Engineer: The target is the transcription regulator PadR N-terminal domain-containing protein from Actinomycetes.

Target sequence: MTRAAFFVLTALADQPRHGYGILRETEELSGGEVQLRVGTLYGVLDRLTADGLIVLDREEVQQGRLRRYYRLTDDGVAALDAEAERMAAGAGAAKRRIAEGRRVRPAAEGPAGLEPPTAPGLAGGYA

Starting nanobody, numbered sequentially along its chain: EVQLLESGGGEVQPGGSLRLSCAASGFNISSYSMHWYRQAPGKQREWVSTILKKGRTNYAESVKGRFTISRDNAKNTLYLQMSSLRAEDTAVYYCARILMTEWGNQVWGQGTLVTVKP

Predicted starting complex, target first:
Amino acid sequence: MTRAAFFVLTALADQPRHGYGILRETEELSGGEVQLRVGTLYGVLDRLTADGLIVLDREEVQQGRLRRYYRLTDDGVAALDAEAERMAAGAGAAKRRIAEGRRVRPAAEGPAGLEPPTAPGLAGGYA
Amino acid sequence: EVQLLESGGGEVQPGGSLRLSCAASGFNISSYSMHWYRQAPGKQREWVSTILKKGRTNYAESVKGRFTISRDNAKNTLYLQMSSLRAEDTAVYYCARILMTEWGNQVWGQGTLVTVKP
């Protein structure tokens, strides 16, 4: 699932929306990182419709302008939920790896294969 | 020319059944997702059901368990089997091929009337 598809599905998760409403919500939900042009949005909507994740909900004429509202299907909700869970698991793994890299690693110096230092004070210090 | 033609509408008692047909010409229904919509008097057209190119189906909550979408690719015909019909199912039923492009590449039939008598 692409980032654009993810945020489009997320934008539709709480209510049906028309095309401009989806663009606005996608930008807000992504913190500005996903800014779709109209043509790109309808390419994404076409693919999501072909995959059965969304359908045309209704059409309305408002001030002489046709607005088409889109909604998630049950398959759309399930696909979004599964992707969100996958992303949460990946984010958790990344944060764990970052935390592990920041620890001061105690060198448990057993009989490591290193030559001992030649410094005179080594005999008293080891553990 | 791309066309859709619905048939099979009529009058039926509550609890009854009807099968709607939608004959397609000018394209192969096996290559597209196909949809049923309905429009009751004074209401907006609403989505009823979808069958995907690969055969998976989706339904509006109001019709789940009562309606079944299907198709016969050899006859190039889409079907809607309706059972346990209710007064609120009274509407003109439309089949559609819908591509979600900016300019709306949609093919609609003329509709077939289903009346569920009280």

Analyst: All structures and binding outcomes here are computed predictions, not laboratory measurements.

Engineer: The first step is Leu52→Lys in the binder's CDR2. How does it fare?

Analyst: It underperforms badly in silico. Leu52 rests against target Asp51 and Gly52, whereas the lysine variant has no reliably predicted binding mode. A long, charged side chain may fit poorly there. The start remains the working design.

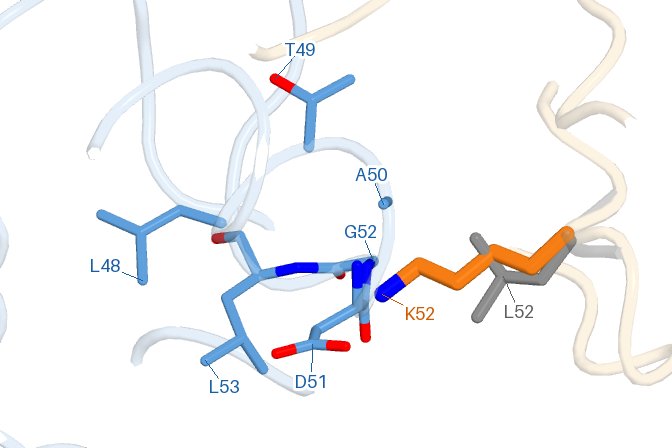
Leu52→Lys laid onto the earlier pose near target Asp51 and Gly52, with the old side chain gray, the new one orange and target residues blue. Throughout, dashed lines are the polar contacts of just the one model drawn; the text follows the consensus of the predictions, so the two can differ.

Engineer: What about Gly104→Asp in CDR3?

Analyst: That is inferior by the score, so glycine stays. Gly104 grazes target Arg68. Aspartate might seem a natural partner for arginine, but the complex becomes uncertain, perhaps because the loop needs glycine's small size or flexibility.

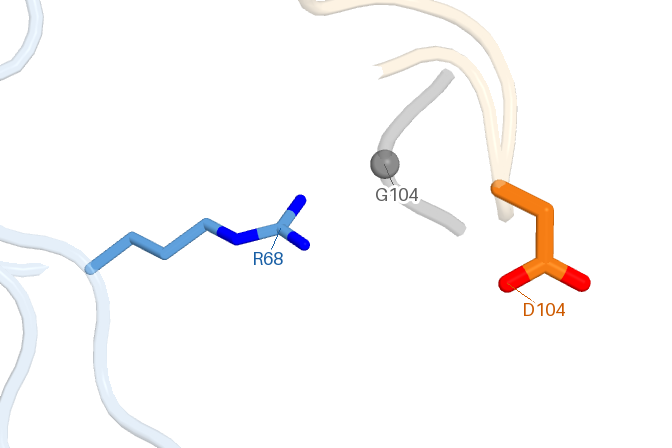
Gly104→Asp overlaid on the earlier pose beside target Arg68.

Engineer: And Thr101→Lys, in the same loop?

Analyst: It is predicted to be advantageous and enters the working design. Threonine only brushes target Tyr42 and Arg68. Lysine lies against Asp46 on a target helix and hydrogen-bonds to it through its own backbone, while binder Trp103 settles against target Arg68. A positive side chain plausibly suits that acidic neighbor.

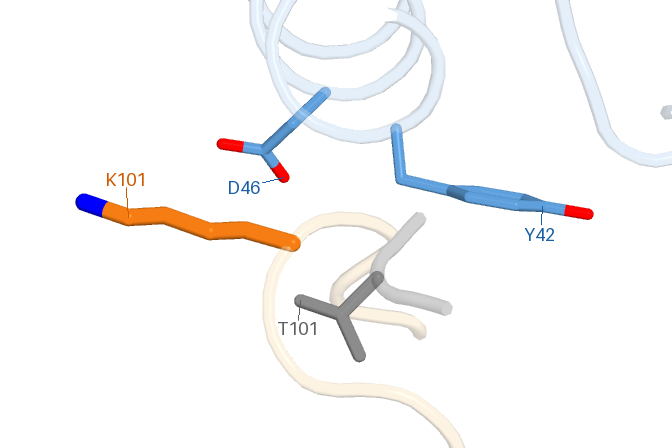
Thr101→Lys with target Tyr42 and Asp46.

Engineer: What does Arg56→Ser do in CDR2?

Analyst: The variant is expected to be a far weaker binder, so arginine stays. Arg56 forms a salt bridge with target Asp75. Serine is short and neutral, and losing that pairing may be why no dependable complex emerges.

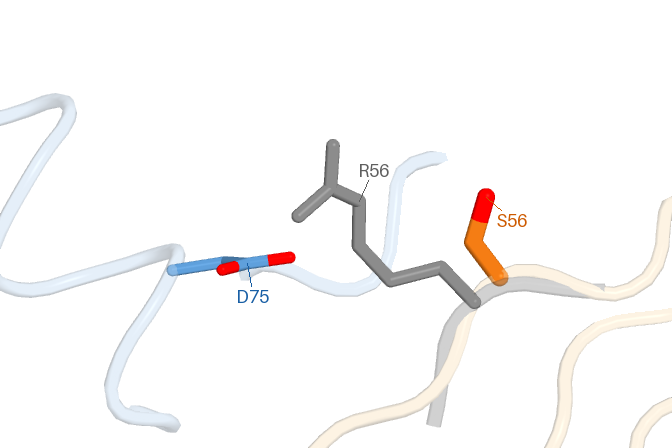
Arg56→Ser beside target Asp75.

Engineer: Suppose the step is Arg56→Lys/Trp103→Asp, across CDR2 and CDR3?

Analyst: The pair is about level by the score and is not carried forward. Lysine preserves the salt bridge to target Asp75. Asp103 gives up tryptophan's contact with target Arg68, while binder Glu102 gains one with target Val38. Positive charge may be what matters at 56, though the two edits could offset each other.

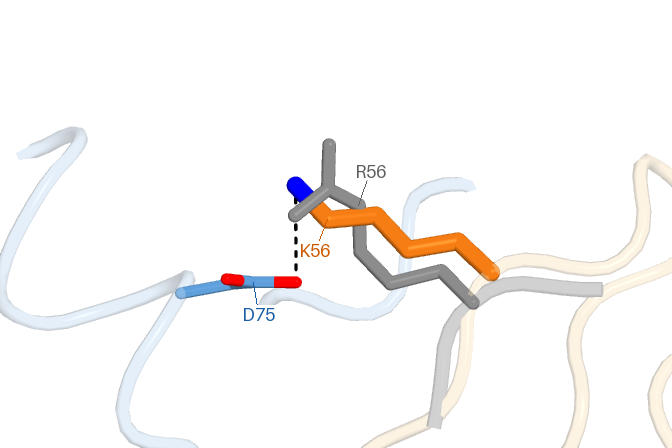
Arg56→Lys beside target Asp75.

Engineer: How about Thr50→Ile in CDR2?

Analyst: It is predicted to be severely damaging and is dropped. Threonine sits just within reach of Val55 on a target strand. With isoleucine, the binder cannot be placed with confidence, suggesting little room for extra bulk, even beside a hydrophobic partner.

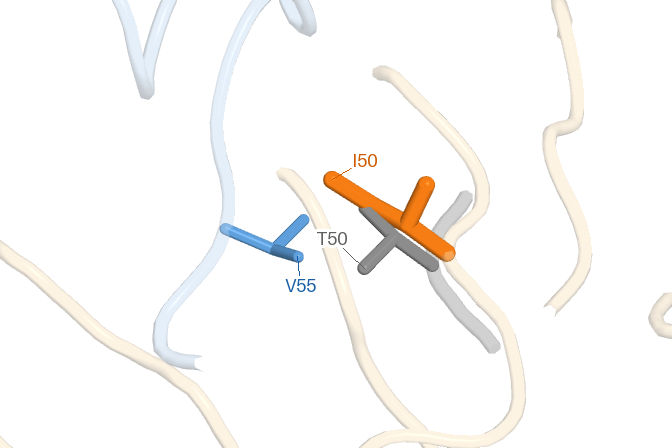
Thr50→Ile next to target Val55.

Engineer: What happens with Trp103→Leu?

Analyst: It is predicted to be tolerated, with no real gain, so the working design is unchanged. Tryptophan leans on target Arg68 and leucine hardly reaches it, which suggests that this contact adds little.

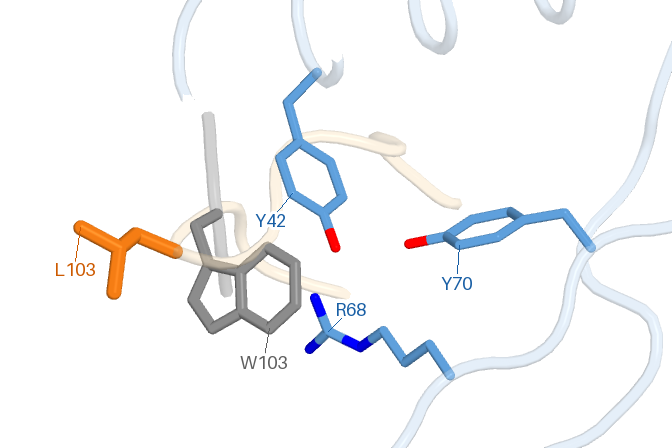
Trp103→Leu among target Tyr42, Arg68 and Tyr70.

Engineer: And Asn58→Arg in CDR2?

Analyst: It is far inferior by the score, and asparagine stays. Asn58 sits against target Thr73 and hydrogen-bonds to Asp75. Arginine offers that aspartate an opposite charge, yet yields no trustworthy pose. The site probably suits a compact polar group.

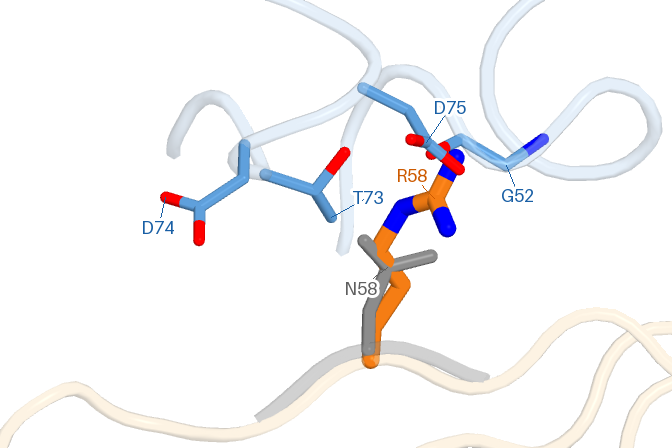
Arg at 58 (Asn58→Arg) superimposed on the earlier pose near target Gly52, Thr73, Asp74 and Asp75.

Engineer: Where does Trp103→Gly land?

Analyst: It outperforms the working design in silico and replaces it. Tryptophan's contact with target Arg68 disappears, and glycine makes no lasting contact of its own. The contacts do not explain the gain, though the loop may sit more easily without a bulky ring.

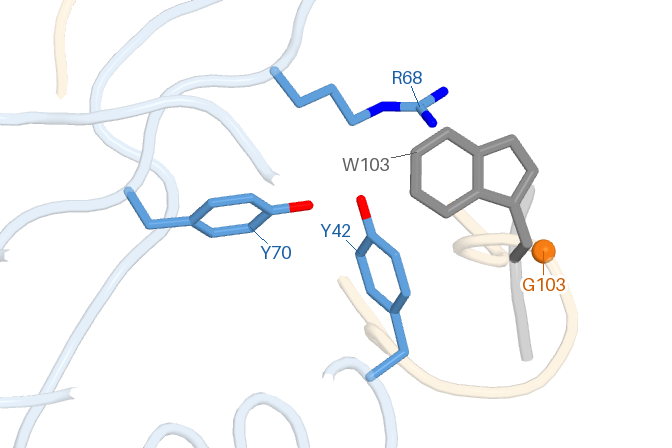
Trp103→Gly with target Tyr42, Arg68 and Tyr70.

Engineer: What comes of Arg56→Thr?

Analyst: This is expected to be a weaker binder and is set aside. Arginine both presses against target Asp75 and pairs with its charge, while threonine merely skims it. That again points to a long, positive side chain at 56.

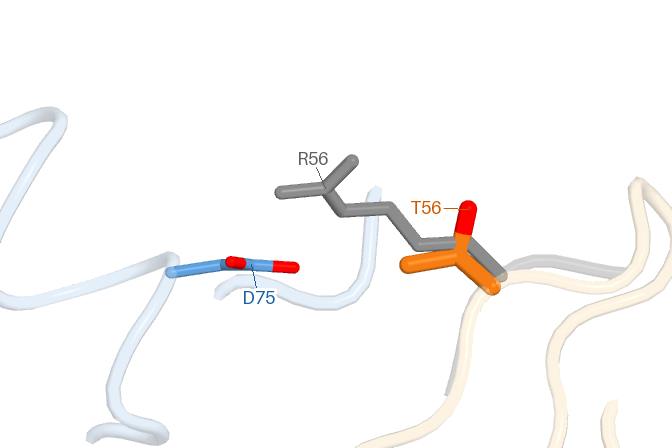
Arg56→Thr near target Asp75.

Engineer: How does Leu52→Thr compare?

Analyst: It is superior by the score and is kept. Leucine lies against target Gly52, whereas threonine only lightly meets target Ala50, Asp51 and Gly52. New hydrogen bonds reach the target backbone, from binder Ser33 to Thr49 and from binder Asn58 to Gly52 and Asp75. A smaller residue may let its neighbors approach, which would also fit the result with lysine.

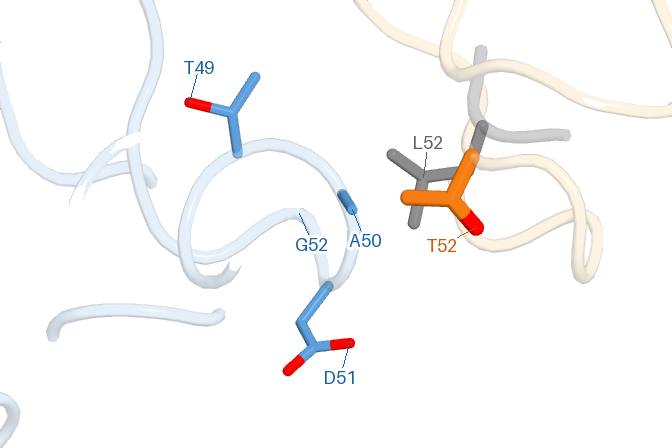
Leu52→Thr alongside target Thr49, Ala50, Asp51 and Gly52.

Engineer: What about Gln106→Thr in CDR3?

Analyst: The edit is predicted to be advantageous and joins the working design. Glutamine makes only glancing contact with target Leu56, Glu59 and Arg68, while threonine hydrogen-bonds to Arg68. Binder Thr50 now nestles against target Val55, and binder Arg56 lies against target Asp75 and bonds to the Asp51 backbone. These gains apparently outweigh the hydrogen bonds lost from binder Ser33 to target Thr49 and from the binder's Met100 backbone to target Asp46.

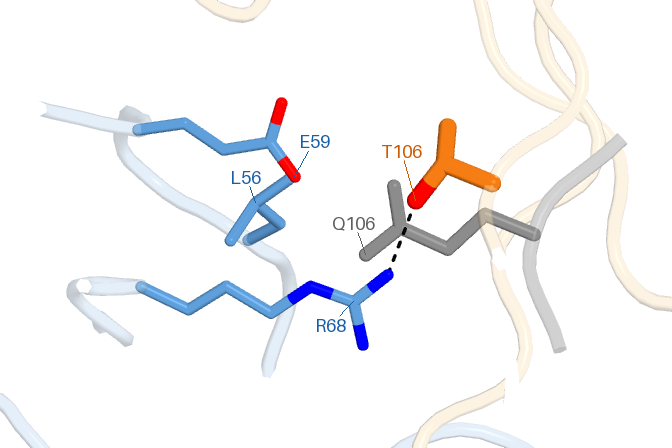
Gln106→Thr with target Leu56, Glu59 and Arg68.

Engineer: Next is Met100→Ile/Gly103→Pro, both in CDR3. What is the result?

Analyst: Together they outperform in silico, and both carry forward. Methionine contacts target Asp46, Thr49, Val55, Leu56 and Tyr70, whereas isoleucine concentrates on the helix, at Leu45, Asp46 and Thr49. Proline brushes target Arg68 where glycine had no stable partner, and binder Glu102 loses contact with target Tyr42. The more rigid residues may steady the loop, but neither edit can be credited alone.

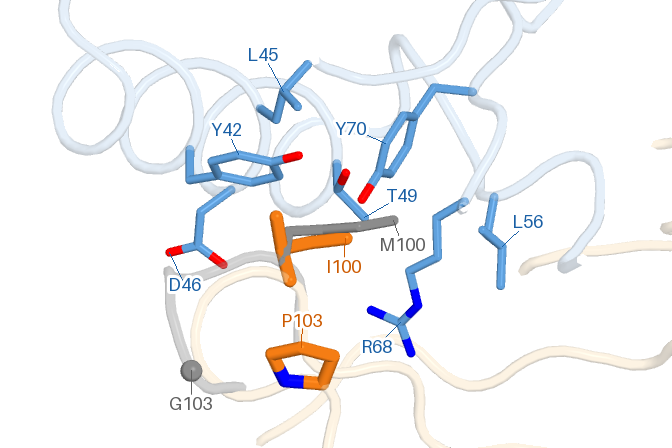
Met100→Ile/Gly103→Pro with target residues including Leu45, Asp46, Thr49 and Arg68.

Engineer: And Ser33→Tyr/Arg56→Tyr, in CDR1 and CDR2?

Analyst: That pair underperforms by a wide margin in silico and is discarded. Ser33 is in faint contact with target Thr49 and Ala50, while Arg56 engages target Asp75 and the Asp51 backbone. With both tyrosines, the binding arrangement is unresolved. Losing the salt bridge probably hurts, but the effect at 33 cannot be separated.

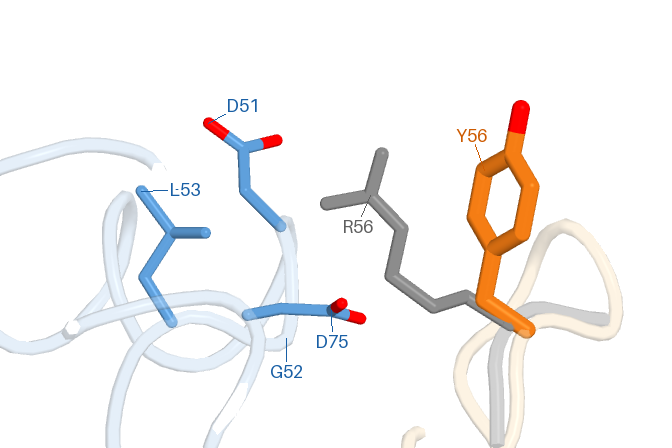
Arg56→Tyr laid onto the earlier pose near target Asp51, Gly52, Leu53 and Asp75.

Engineer: What does Ile100→Tyr give?

Analyst: It is expected to be a much weaker binder, so isoleucine stays. Tyrosine retains the contacts with target Leu45, Asp46 and Thr49, adds Tyr42, Leu56 and Tyr70, and forms hydrogen bonds with Asp46 and Leu56. Binder Ser33 and Lys101 gain contacts too. However, binder Arg56 loses its bond to target Asp51 and its close fit against Asp75, and the binder's Leu99 backbone loses its bond to target Arg68. The ring may gain local contact by displacing the rest of the interface.

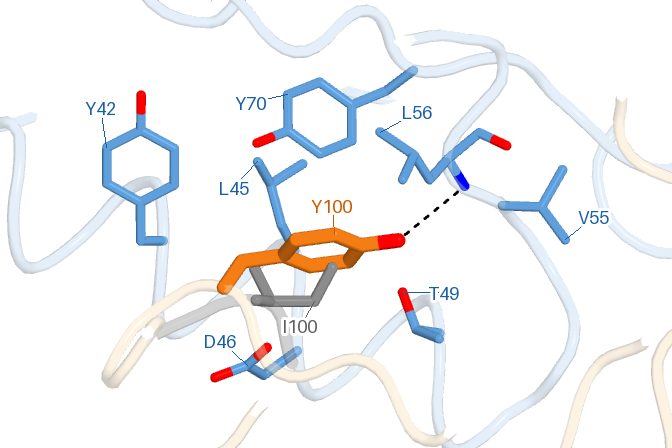
Ile100→Tyr amid target Tyr42, Leu45, Asp46, Thr49, Val55, Leu56 and Tyr70.

Engineer: How does Pro103→Tyr do?

Analyst: By the score it is inferior, and proline remains. Tyrosine rests against target Arg68, which proline scarcely meets. As with tryptophan, an aromatic contact here seems not to repay its cost, possibly in loop shape.

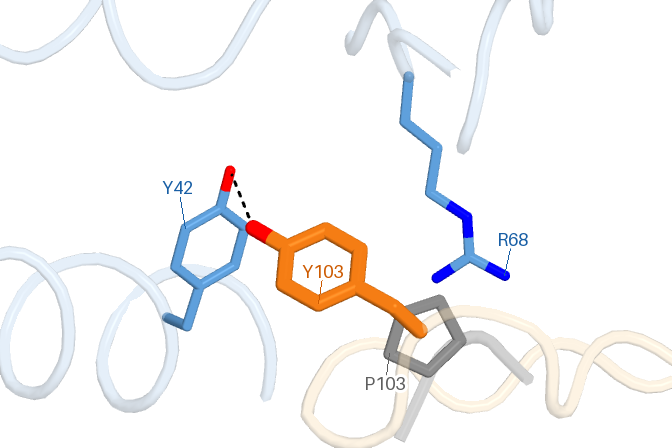
Pro103→Tyr near target Tyr42 and Arg68.

Engineer: And Ile100→Phe?

Analyst: It is predicted to be damaging, though less so than tyrosine, and is not adopted. Compared with isoleucine, the ring adds target Tyr42, Leu56 and Tyr70 but leaves Thr49. Binder residues 33, 100 and 101 gain hydrogen bonds, and binder Glu61 is no longer close to the like charge of target Asp74. Yet binder Arg56 again loses its Asp51 bond and snug fit on Asp75, suggesting that either ring unsettles CDR2.

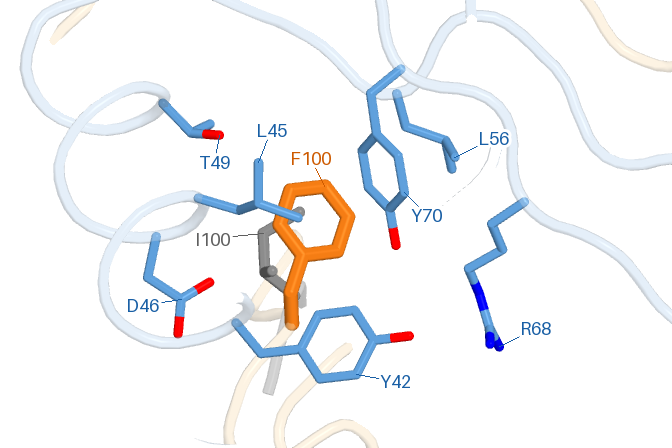
Ile100→Phe with target residues including Tyr42, Leu45, Asp46, Leu56 and Tyr70.

Engineer: What about Thr50→Ser?

Analyst: It performs about equally in silico, so threonine stays. Threonine sits against target Val55, while serine only grazes it. Taken with isoleucine's result, staying small and polar appears to matter more than that contact.

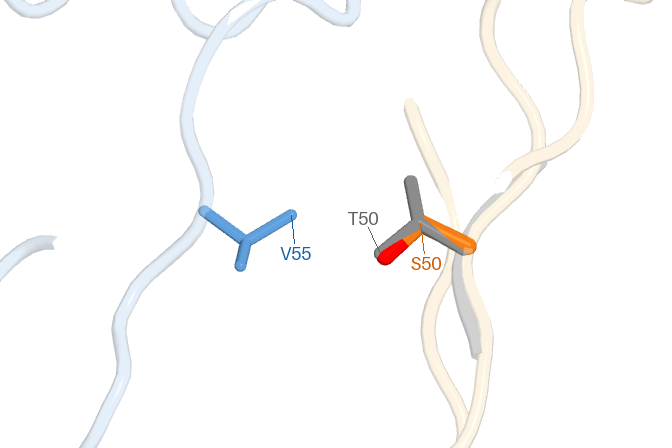
Thr50→Ser beside target Val55.

Engineer: Which design ranks highest overall?

Analyst: The working design carrying Leu52→Thr/Met100→Ile/Thr101→Lys/Trp103→Pro/Gln106→Thr. It is far superior to the start by the score, and its interface is confidently predicted.

Its sequence: EVQLLESGGGEVQPGGSLRLSCAASGFNISSYSMHWYRQAPGKQREWVSTITKKGRTNYAESVKGRFTISRDNAKNTLYLQMSSLRAEDTAVYYCARILIKEPGNTVWGQGTLVTVKP

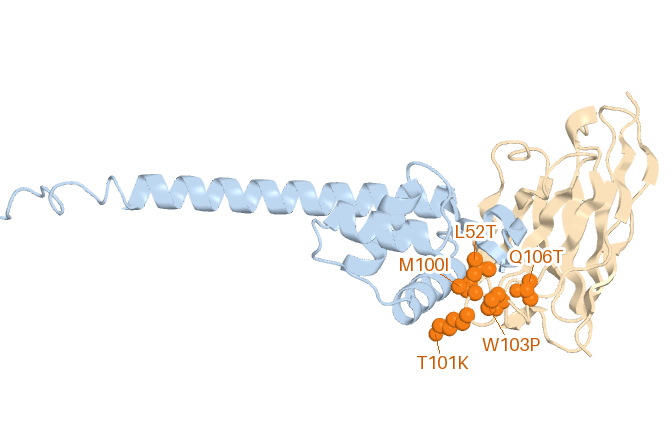
The whole final complex, with the target pale blue, the binder pale orange and side chains that differ from the start as orange spheres.

Engineer: So what does this target want from a binder?

Analyst: In CDR2, the predictions favor a long, positive residue at 56 and a compact hydrogen-bonding asparagine at 58, both facing target Asp75, with small polar residues at 50 and 52.

In CDR3, they favor an aliphatic residue at 100 against the target's Leu45, Asp46 and Thr49, lysine at 101 beside Tyr42 and Asp46, and threonine at 106 bonding to Arg68. Glycine suits 103 and 104, and proline works at 103 alongside Ile100.

Other binder positions support the modelled interface, although no step varies them. Tyr37 and Ile98 meet target Leu56, Trp47 covers target Val55 and Thr73, Gln44 bonds to target Glu60, the Leu99 backbone bonds to target Arg68, and Lys64 pairs with target Asp74.

The predictions disfavor removing the charge at binder position 56, adding bulk at 50, and introducing Lys52, Arg58 or Asp104 merely because an opposite charge lies nearby. They also disfavor aromatic rings at 100 and 103, even when those rings touch more of the target.